The most distinctive residue at this site is a phenylalanine near the target's N terminus, which the starting binder surrounds with side chains from two helices. The target is a YdeI/OmpD-associated family protein from Hyphomicrobiales, and the design is an 81-residue helical minibinder.

Target sequence: MATFEVDMSKVLEFTDPGGFYSWLESHHDIEVSVWVKIHKVKSRLPTVTPEQAIEMALCWGWIDGLRKGFDDCSFLQRYSRRRPNSNWSEINARTVRRLIASGHMRPAGLAAVRRGVERGKWPANVPAISLNSLLATA

Starting design: QPKMSADEFADRIEELEGKDHLSDADADELLALLKILVESYERTGDPAMRQNYMRIIARSFDKASPASQAKFEAFVREVER

A model of the two together, with the target as the first chain:
């Protein structure tokens, strides 16, 4: 039976979303992916949550991907650069609208949104982001 | 048993998710990868497993033929019993 394994020497851990954001600031354009060890809610350990982490990833044009179990208290979550033809979910599209409004989106994140809109991958039931907002980072 | 890096495994899934259209062969390959993903969990009832494969299917479903969509639905039924 085929299996897959994570190189544990490349797994990062963050106690809060700010640490992950800072890592992305330094690495979003030189790395293509990262695995993050996240503690489950029931463990009550300080951890970036998947909900927080996806917001940080979206700021830099990254997205959540494959998840692998690790032990009773934690799992591994992959984040990677969003591919140009990837569909935008309603949840992520609405999150990006909020992040733009709050000033947290970065140029790489806005570029990813622009590509998604231009390629018809933006969800029909979420209001379009204005071209001026997308171009402000050019 | 054959073993691949998680990055190689994830990259192939993401490549399939990124296609404009998912051929029936592509859908069959994605289903085979999803089976490997499901089998990688220690417990079949793990909510993280369901979130993971459901997200992958949701990103691919509307790009697949009706026949392949039926296969995705059958996969979900089989896993969730």
């Amino acid at each position: 039976m085929a299996t897959f394994e994570v190189d544990m020497s490349k797994v990062l851990e963050f106690t809060d979303p700010g640490g992950f954001y800072s890592w992305l600031e330094s690495h979003h354009d030189i790395e293509v992916s990262v695995w993050v060890k996240i503690h489950k809610v029931k463990s009550r350990l300080p951890t970036v949550t998947p909900e927080q982490a996806i917001e940080m990833a979206l700021c830099w044009g990254w997205i959540d991907g494959l998840r692998k179990g690790f032990d009773d208290c934690s799992f591994l979550q992959r984040y990677s650069r969003r591919r140009p033809n990837s569909n935008w979910s309603e949840i992520n599209a609405r999150t990006v609208r909020r992040l733009i409004a709050s000033g947290h989106m970065r140029p790489a994140g806005l570029a990813a949104v622009r590509r998604g809109v231009e390629r018809g991958k933006w969800p029909a039931n979420v209001p379009a982001i204005s071209l001026n907002s997308l171009l402000a980072t050019a | 048993q054959p073993k691949m890096s998680a990055d190689e495994f994830a990259d192939r899934i993401e490549e399939l998710e990124g296609k404009d259209h998912l051929s029936d062969a592509d859908a069959d390959e994605l289903l085979a990868l999803l089976k490997i993903l499901v089998e990688s969990y220690e417990r079949t009832g793990d909510p993280a497993m369901r979130q993971n494969y459901m997200r992958i299917i949701a990103r691919s479903f509307d790009k697949a033929s009706p026949a392949s969509q039926a296969k995705f639905e059958a996969f979900v039924r089989e896993v969730e019993r």

All structures and changes in binding described here come from computation, with nothing measured.

## Variant 1: D46N/R55K

The binder's Asp46 grazes target Lys40, while its Arg55 rests on target Asp64, hydrogen bonds to the Gly65 backbone and sits near the like-charged Arg67. Evaluated for predicted binding, the pair comes out neutral, and the starting design stays.

Asn46 remains peripheral. Lys55 trades the arginine's contacts for a salt bridge with Asp64, plausibly an even exchange.

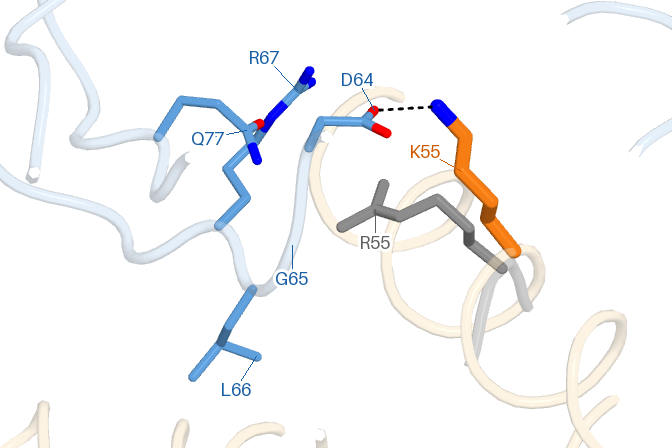
R55K near target Asp64, Gly65 and Arg67, with the old side chain gray, the new one orange and target residues blue. Throughout, dashed lines are the polar contacts of just the one model drawn; a bond that most other predictions lack is treated as absent in the text.

## Variant 2: P2R/N52S

Binder Pro2 makes a backbone hydrogen bond with target Thr3. Binder Asn52 lies against target Leu66 and Arg67, bonding to the latter's backbone. The predicted effect is that binding gets neither stronger nor weaker, so neither change is kept.

Both hydrogen bonds survive. Ser52 gives up the packing, but binder Met49 now reaches Arg67, which may compensate.

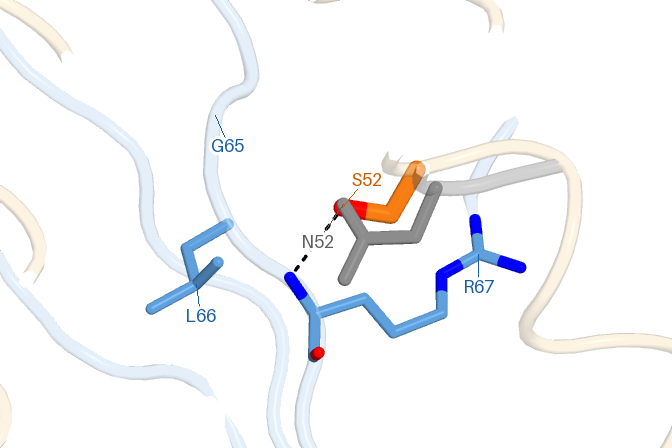
N52S beside target Gly65, Leu66 and Arg67.

## Variant 3: S5T/V38A

Binder Ser5 only brushes target Phe4 and Glu5, and Val38 in helix 2 has no steady contact. In simulations of the complex, this variant is predicted to bind far more favorably than the start, and it becomes the best design so far.

Neither new side chain adds a contact, so the cause is unclear. Elsewhere, binder Asp46 bonds to the target's Gly69 backbone, binder Ala48 meets target Lys68, and binder Asp20 adds a backbone hydrogen bond with target Lys121. The binder may have settled into a better position.

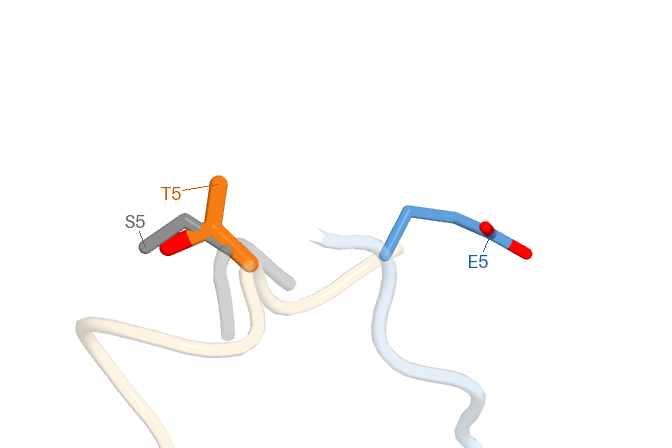
S5T next to target Glu5.

## Variant 4: E17L/A48V

Binder Glu17 skims target Asn85 and Ser86, and binder Ala48 fits against target Arg67 and Lys68. Swap in E17L/A48V and the design ends up a much weaker binder in the prediction, so both are dropped.

Leu17 has no steady partner. Val48 leaves Lys68, contacting target Phe75 and Arg67, while binder Glu14 loses its bonds to target Arg78 and Ser80. The branched valine may displace the binder, though Leu17 could equally be responsible.

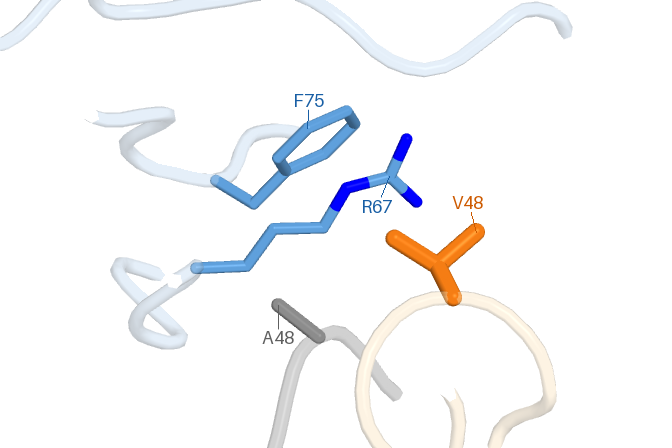
A48V with target Arg67 and Phe75, the old binder overlaid on the new pose.

## Variant 5: E17D/S60P

Binder Glu17 has only its light touch on the target's Asn85 loop, and Ser60 in helix 3 has no steady contact. The computed verdict is a large loss, and the pair is discarded.

Neither replacement engages the target, and binder Glu14 again loses target Ser80. Proline lacks the backbone NH a helix needs, so it may distort the stretch carrying binder Arg59, although its effect is not isolated.

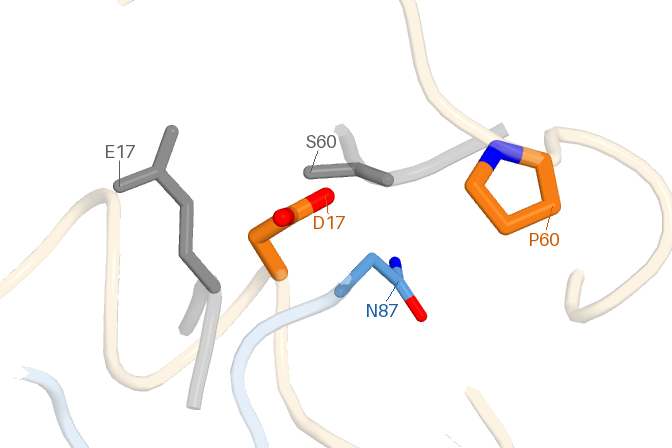
E17D/S60P, with target Asn87 drawn.

## Variant 6: E14W/D20N

Binder Glu14 forms a salt bridge with target Arg78 and a hydrogen bond with Ser80. Binder Asp20 touches target Asn85 and pairs with Lys121. The predicted effect on binding is strongly unfavorable, so variant 3 stays.

Trp14 merely leans on target Arg83, and Asn20 keeps just a hydrogen bond to Lys121. Removing two salt bridges to a basic surface is the likely cost.

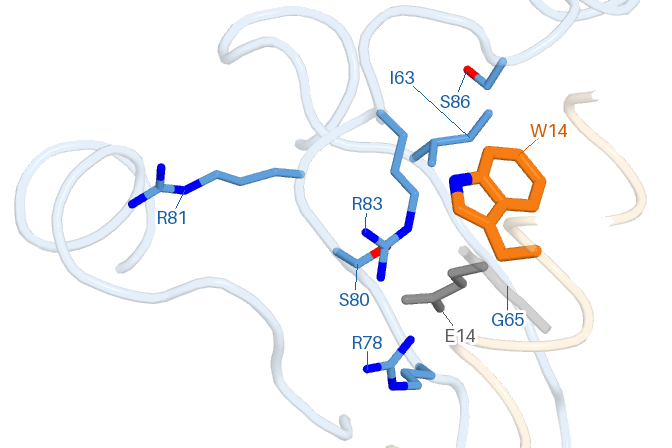
E14W among target Arg78, Ser80 and Arg83.

## Variant 7: E14V/E39V

These changes replace binder Glu14, the partner of target Arg78 and Ser80, and binder Glu39, which has no steady contact. Binding is expected to get much weaker, and neither is kept.

Val14 touches target Arg83 and Val39 touches target Met1. With Asp20 still present this time, the shared loss of the position 14 carboxylate looks like the common cause.

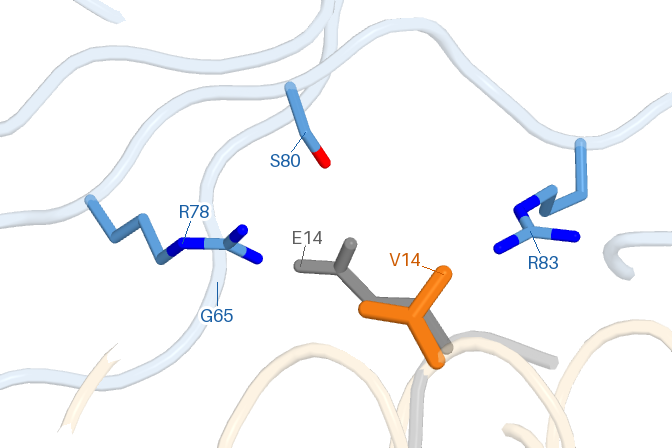
E14V near target Arg78, Ser80 and Arg83.

## Variant 8: P2A/Q51R

Binder Pro2 now just grazes target Ala2, and binder Gln51 hydrogen bonds to target Arg67. In the modelled complex, this variant is predicted to bind less favorably than the best design so far, and it is set aside.

The binder's new Ala2 stays marginal. Arg51 gains a salt bridge with target Asp64 but puts positive charge against Arg67, and that repulsion may outweigh the new pairing.

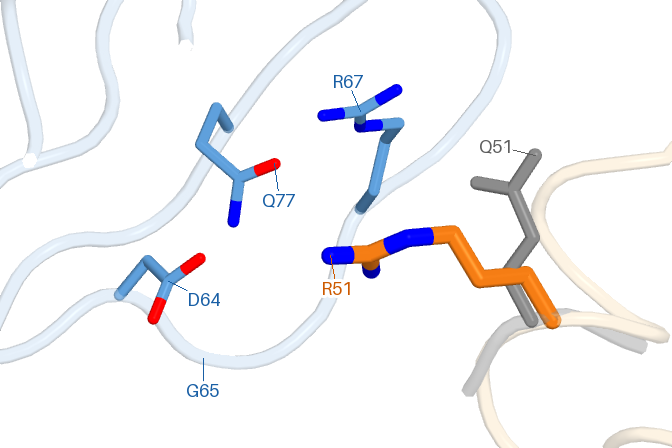
Q51R between target Asp64 and Arg67.

## Variant 9: E17P/E39M

Binder Glu17 sits at the fringe by target Asn85 and Ser86, and binder Glu39 has no regular partner. With E17P/E39M swapped in, the design is predicted to be a far weaker binder, so it is dropped.

Met39 reaches target Met1, while Pro17 only brushes target Asn87. Binder Glu14 once more loses target Ser80, perhaps because proline disturbs the end of helix 1.

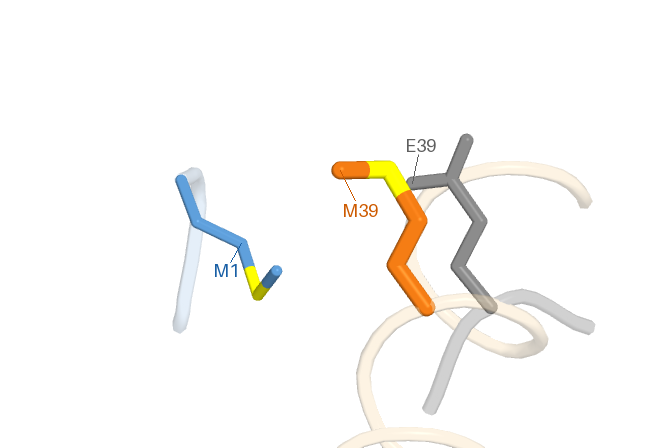
E39M beside target Met1.

## Variant 10: F9A/S40Y

Binder Phe9 lies against target Phe4 and Leu66, while binder Ser40 has no steady contact at this stage. The predicted verdict is a gain, making this the best design so far.

Ala9 retains Phe4 but releases Leu66, and Tyr40 spans target Phe4 and Lys68. An aromatic ring suits both a phenyl group and a lysine's aliphatic stem. Shrinking position 9 may make room for it, but the two changes cannot be credited separately.

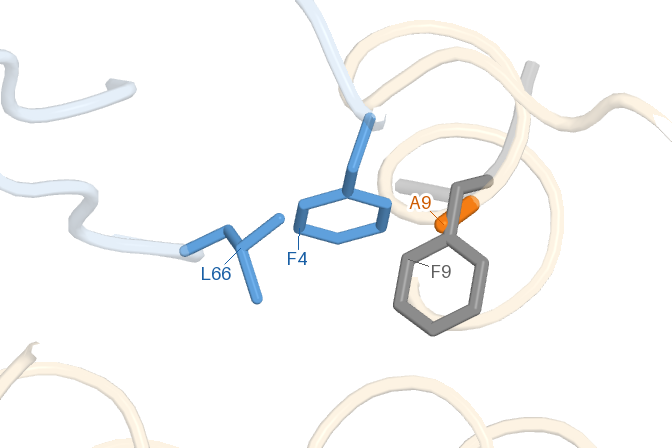
F9A facing target Phe4 and Leu66.

## Variant 11: E14D/D62N

Binder Glu14 holds target Arg78 and Ser80, and binder Asp62 hydrogen bonds to target Asn87. The computed call on binding is neutral, so variant 10 stays.

Asp14 preserves both the salt bridge and the hydrogen bond, and Asn62 still bonds to Asn87. Charge apparently matters more than length at position 14, while a neutral amide seems adequate at 62.

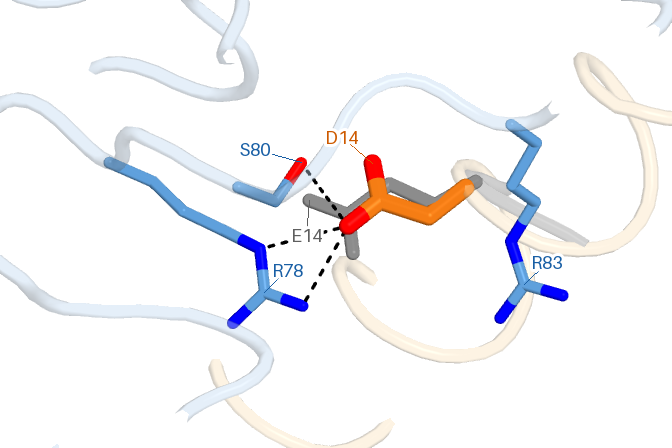
E14D with target Arg78, Ser80 and Arg83.

## Variant 12: K3Y/D7K

Binder Lys3 rests on target Met1. The binder's Asp7 pairs with target Arg78 and hydrogen bonds to Trp35 and the backbone of the target's own Asp7. The expected effect is much weaker binding, and both changes are discarded.

The model cannot place this variant reliably, so its contacts are unknown. Reversing a charge beside target Arg78 and Lys10 is a reasonable suspect, though Tyr3 may contribute.

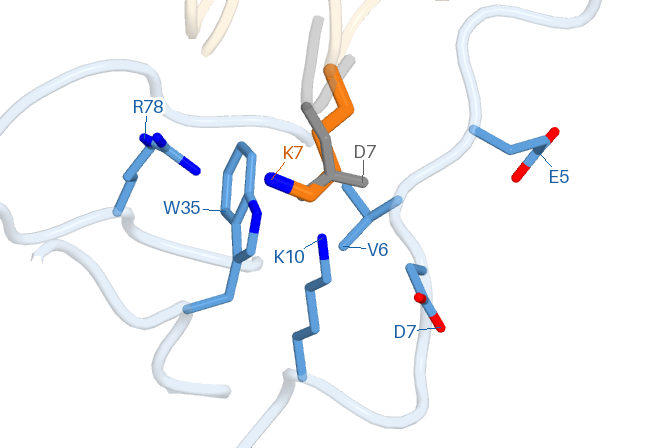
D7K near target Lys10, Trp35 and Arg78, the variant overlaid on the earlier design's pose.

## Variant 13: A9F/G18L

Binder Ala9 touches target Phe4, and binder Gly18 lightly meets target Arg83, Asn85 and Ser86. In simulations, this variant is predicted to bind less favorably than the best design so far, and it is not kept.

Phe9 regains target Leu66 and Leu18 presses against Arg83, Asn85 and Ser86, but binder Ile36 loses Phe4 and binder Asp20 loses Asn85. Either bulky side chain could be crowding out existing contacts.

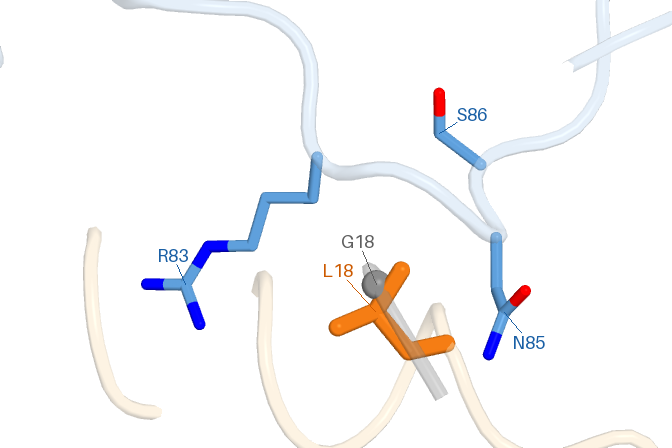
G18L against target Arg83, Asn85 and Ser86.

## Variant 14: E17A/D62E

Binder Glu17 grazes target Asn85 and Ser86, and binder Asp62 bonds to target Asn87. Make both changes and the modelled binder ends up weaker, so variant 10 remains.

Neither new residue holds a steady contact, and binder Glu14 loses target Arg78 and Ser80. Glu62 may be too long for Asn87. The earlier variants replacing Glu17 also break the Ser80 bond, suggesting that Glu17 has an indirect role in positioning helix 1.

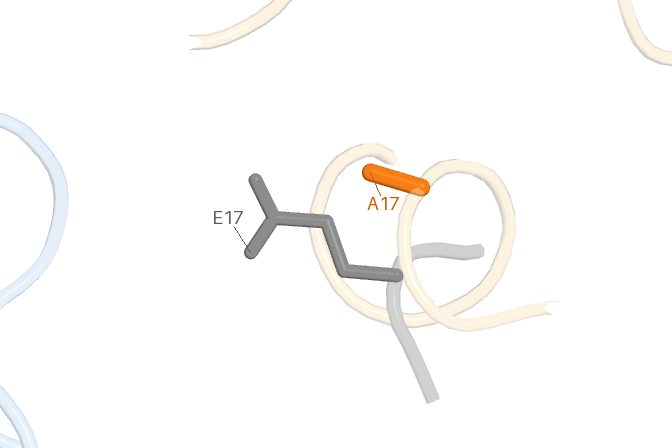
E17A, with no target residue close enough to draw.

## Variant 15: Q1Y/D46N

Binder Gln1 has no steady contact, while binder Asp46 hydrogen bonds to the target's Gly69 backbone. The predicted verdict is a large loss, and the pair is dropped.

Tyr1 only brushes target Met1. Asn46 loses the Gly69 bond, and binder Tyr40 slips off target Phe4. D46N was tolerated in variant 1, before that bond existed, so its cost may depend on the pose, though Tyr1 is not ruled out.

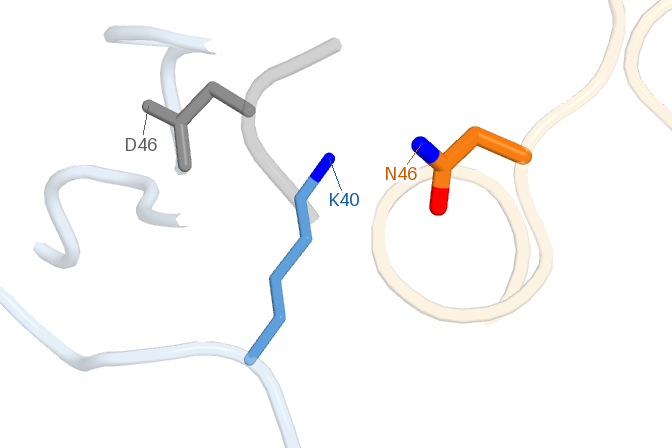
D46N near target Lys40, the old binder overlaid on the new pose.

## Variant 16: L37I/M49E

Binder Leu37 contacts target Phe4 and Leu66, and binder Met49 contacts target Phe4 and Lys68. The computed effect on binding is strongly unfavorable, so neither is kept.

Ile37 retains both partners. Glu49 stays by Lys68 but abandons Phe4 and bonds to the target's Gly69 backbone, which binder Asp46 loses. Putting a charge in the hydrophobic cluster is the more likely problem.

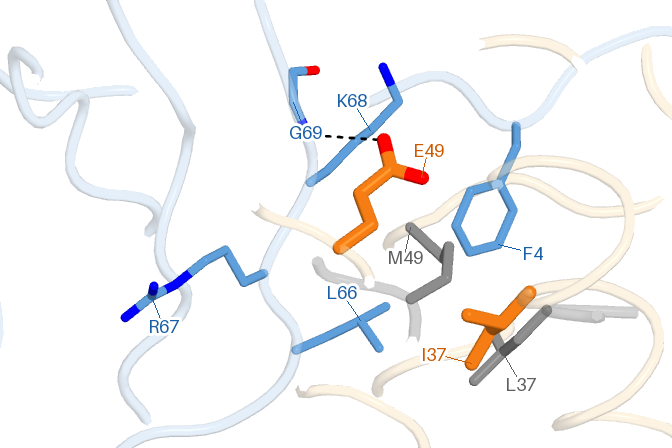
M49E and L37I with target Phe4, Leu66, Lys68 and Gly69.

## What this target wants

The overall best is variant 10, carrying S5T/F9A/V38A/S40Y, with a confidently modelled interface and far better predicted binding than the start.

Final design: QPKMTADEAADRIEELEGKDHLSDADADELLALLKILAEYYERTGDPAMRQNYMRIIARSFDKASPASQAKFEAFVREVER

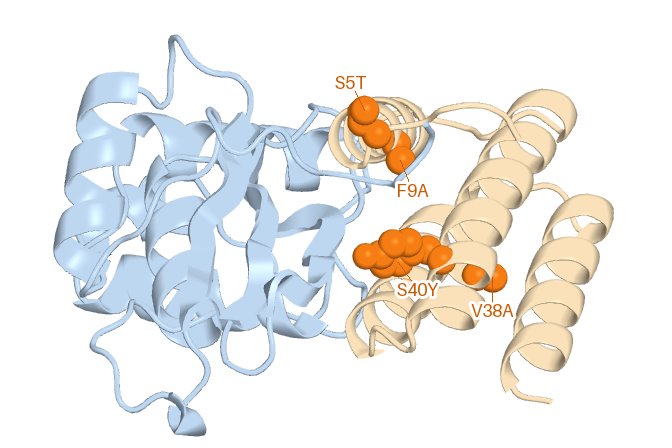
The final complex, target pale blue and binder pale orange, with side chains that differ from the start as orange spheres.

The predictions favor a nonpolar cluster around target Phe4 and Leu66, built from binder Ala6, Ala9, Ala10, Ile36, Leu37, Tyr40 and Met49, with small position 9 paired with aromatic position 40. They also favor acidic binder residues at 7, 11 and 14 facing target Arg78, with either Glu or Asp at 14, and at 20 facing Lys121.

Along the target strand from Asp64 to Gly69, the favored design uses binder Asp46, a small Ala48, neutral polar residues at 51 and 52, and basic ones at 55 and 59. A short Asp or Asn at 62 suits target Asn87.

The predictions argue against removing those acids, adding positive charge beside target Arg67 or Arg78, putting charge next to Phe4, introducing helical prolines, or replacing binder Glu17. Since all changes came in pairs, each single-position preference remains an inference.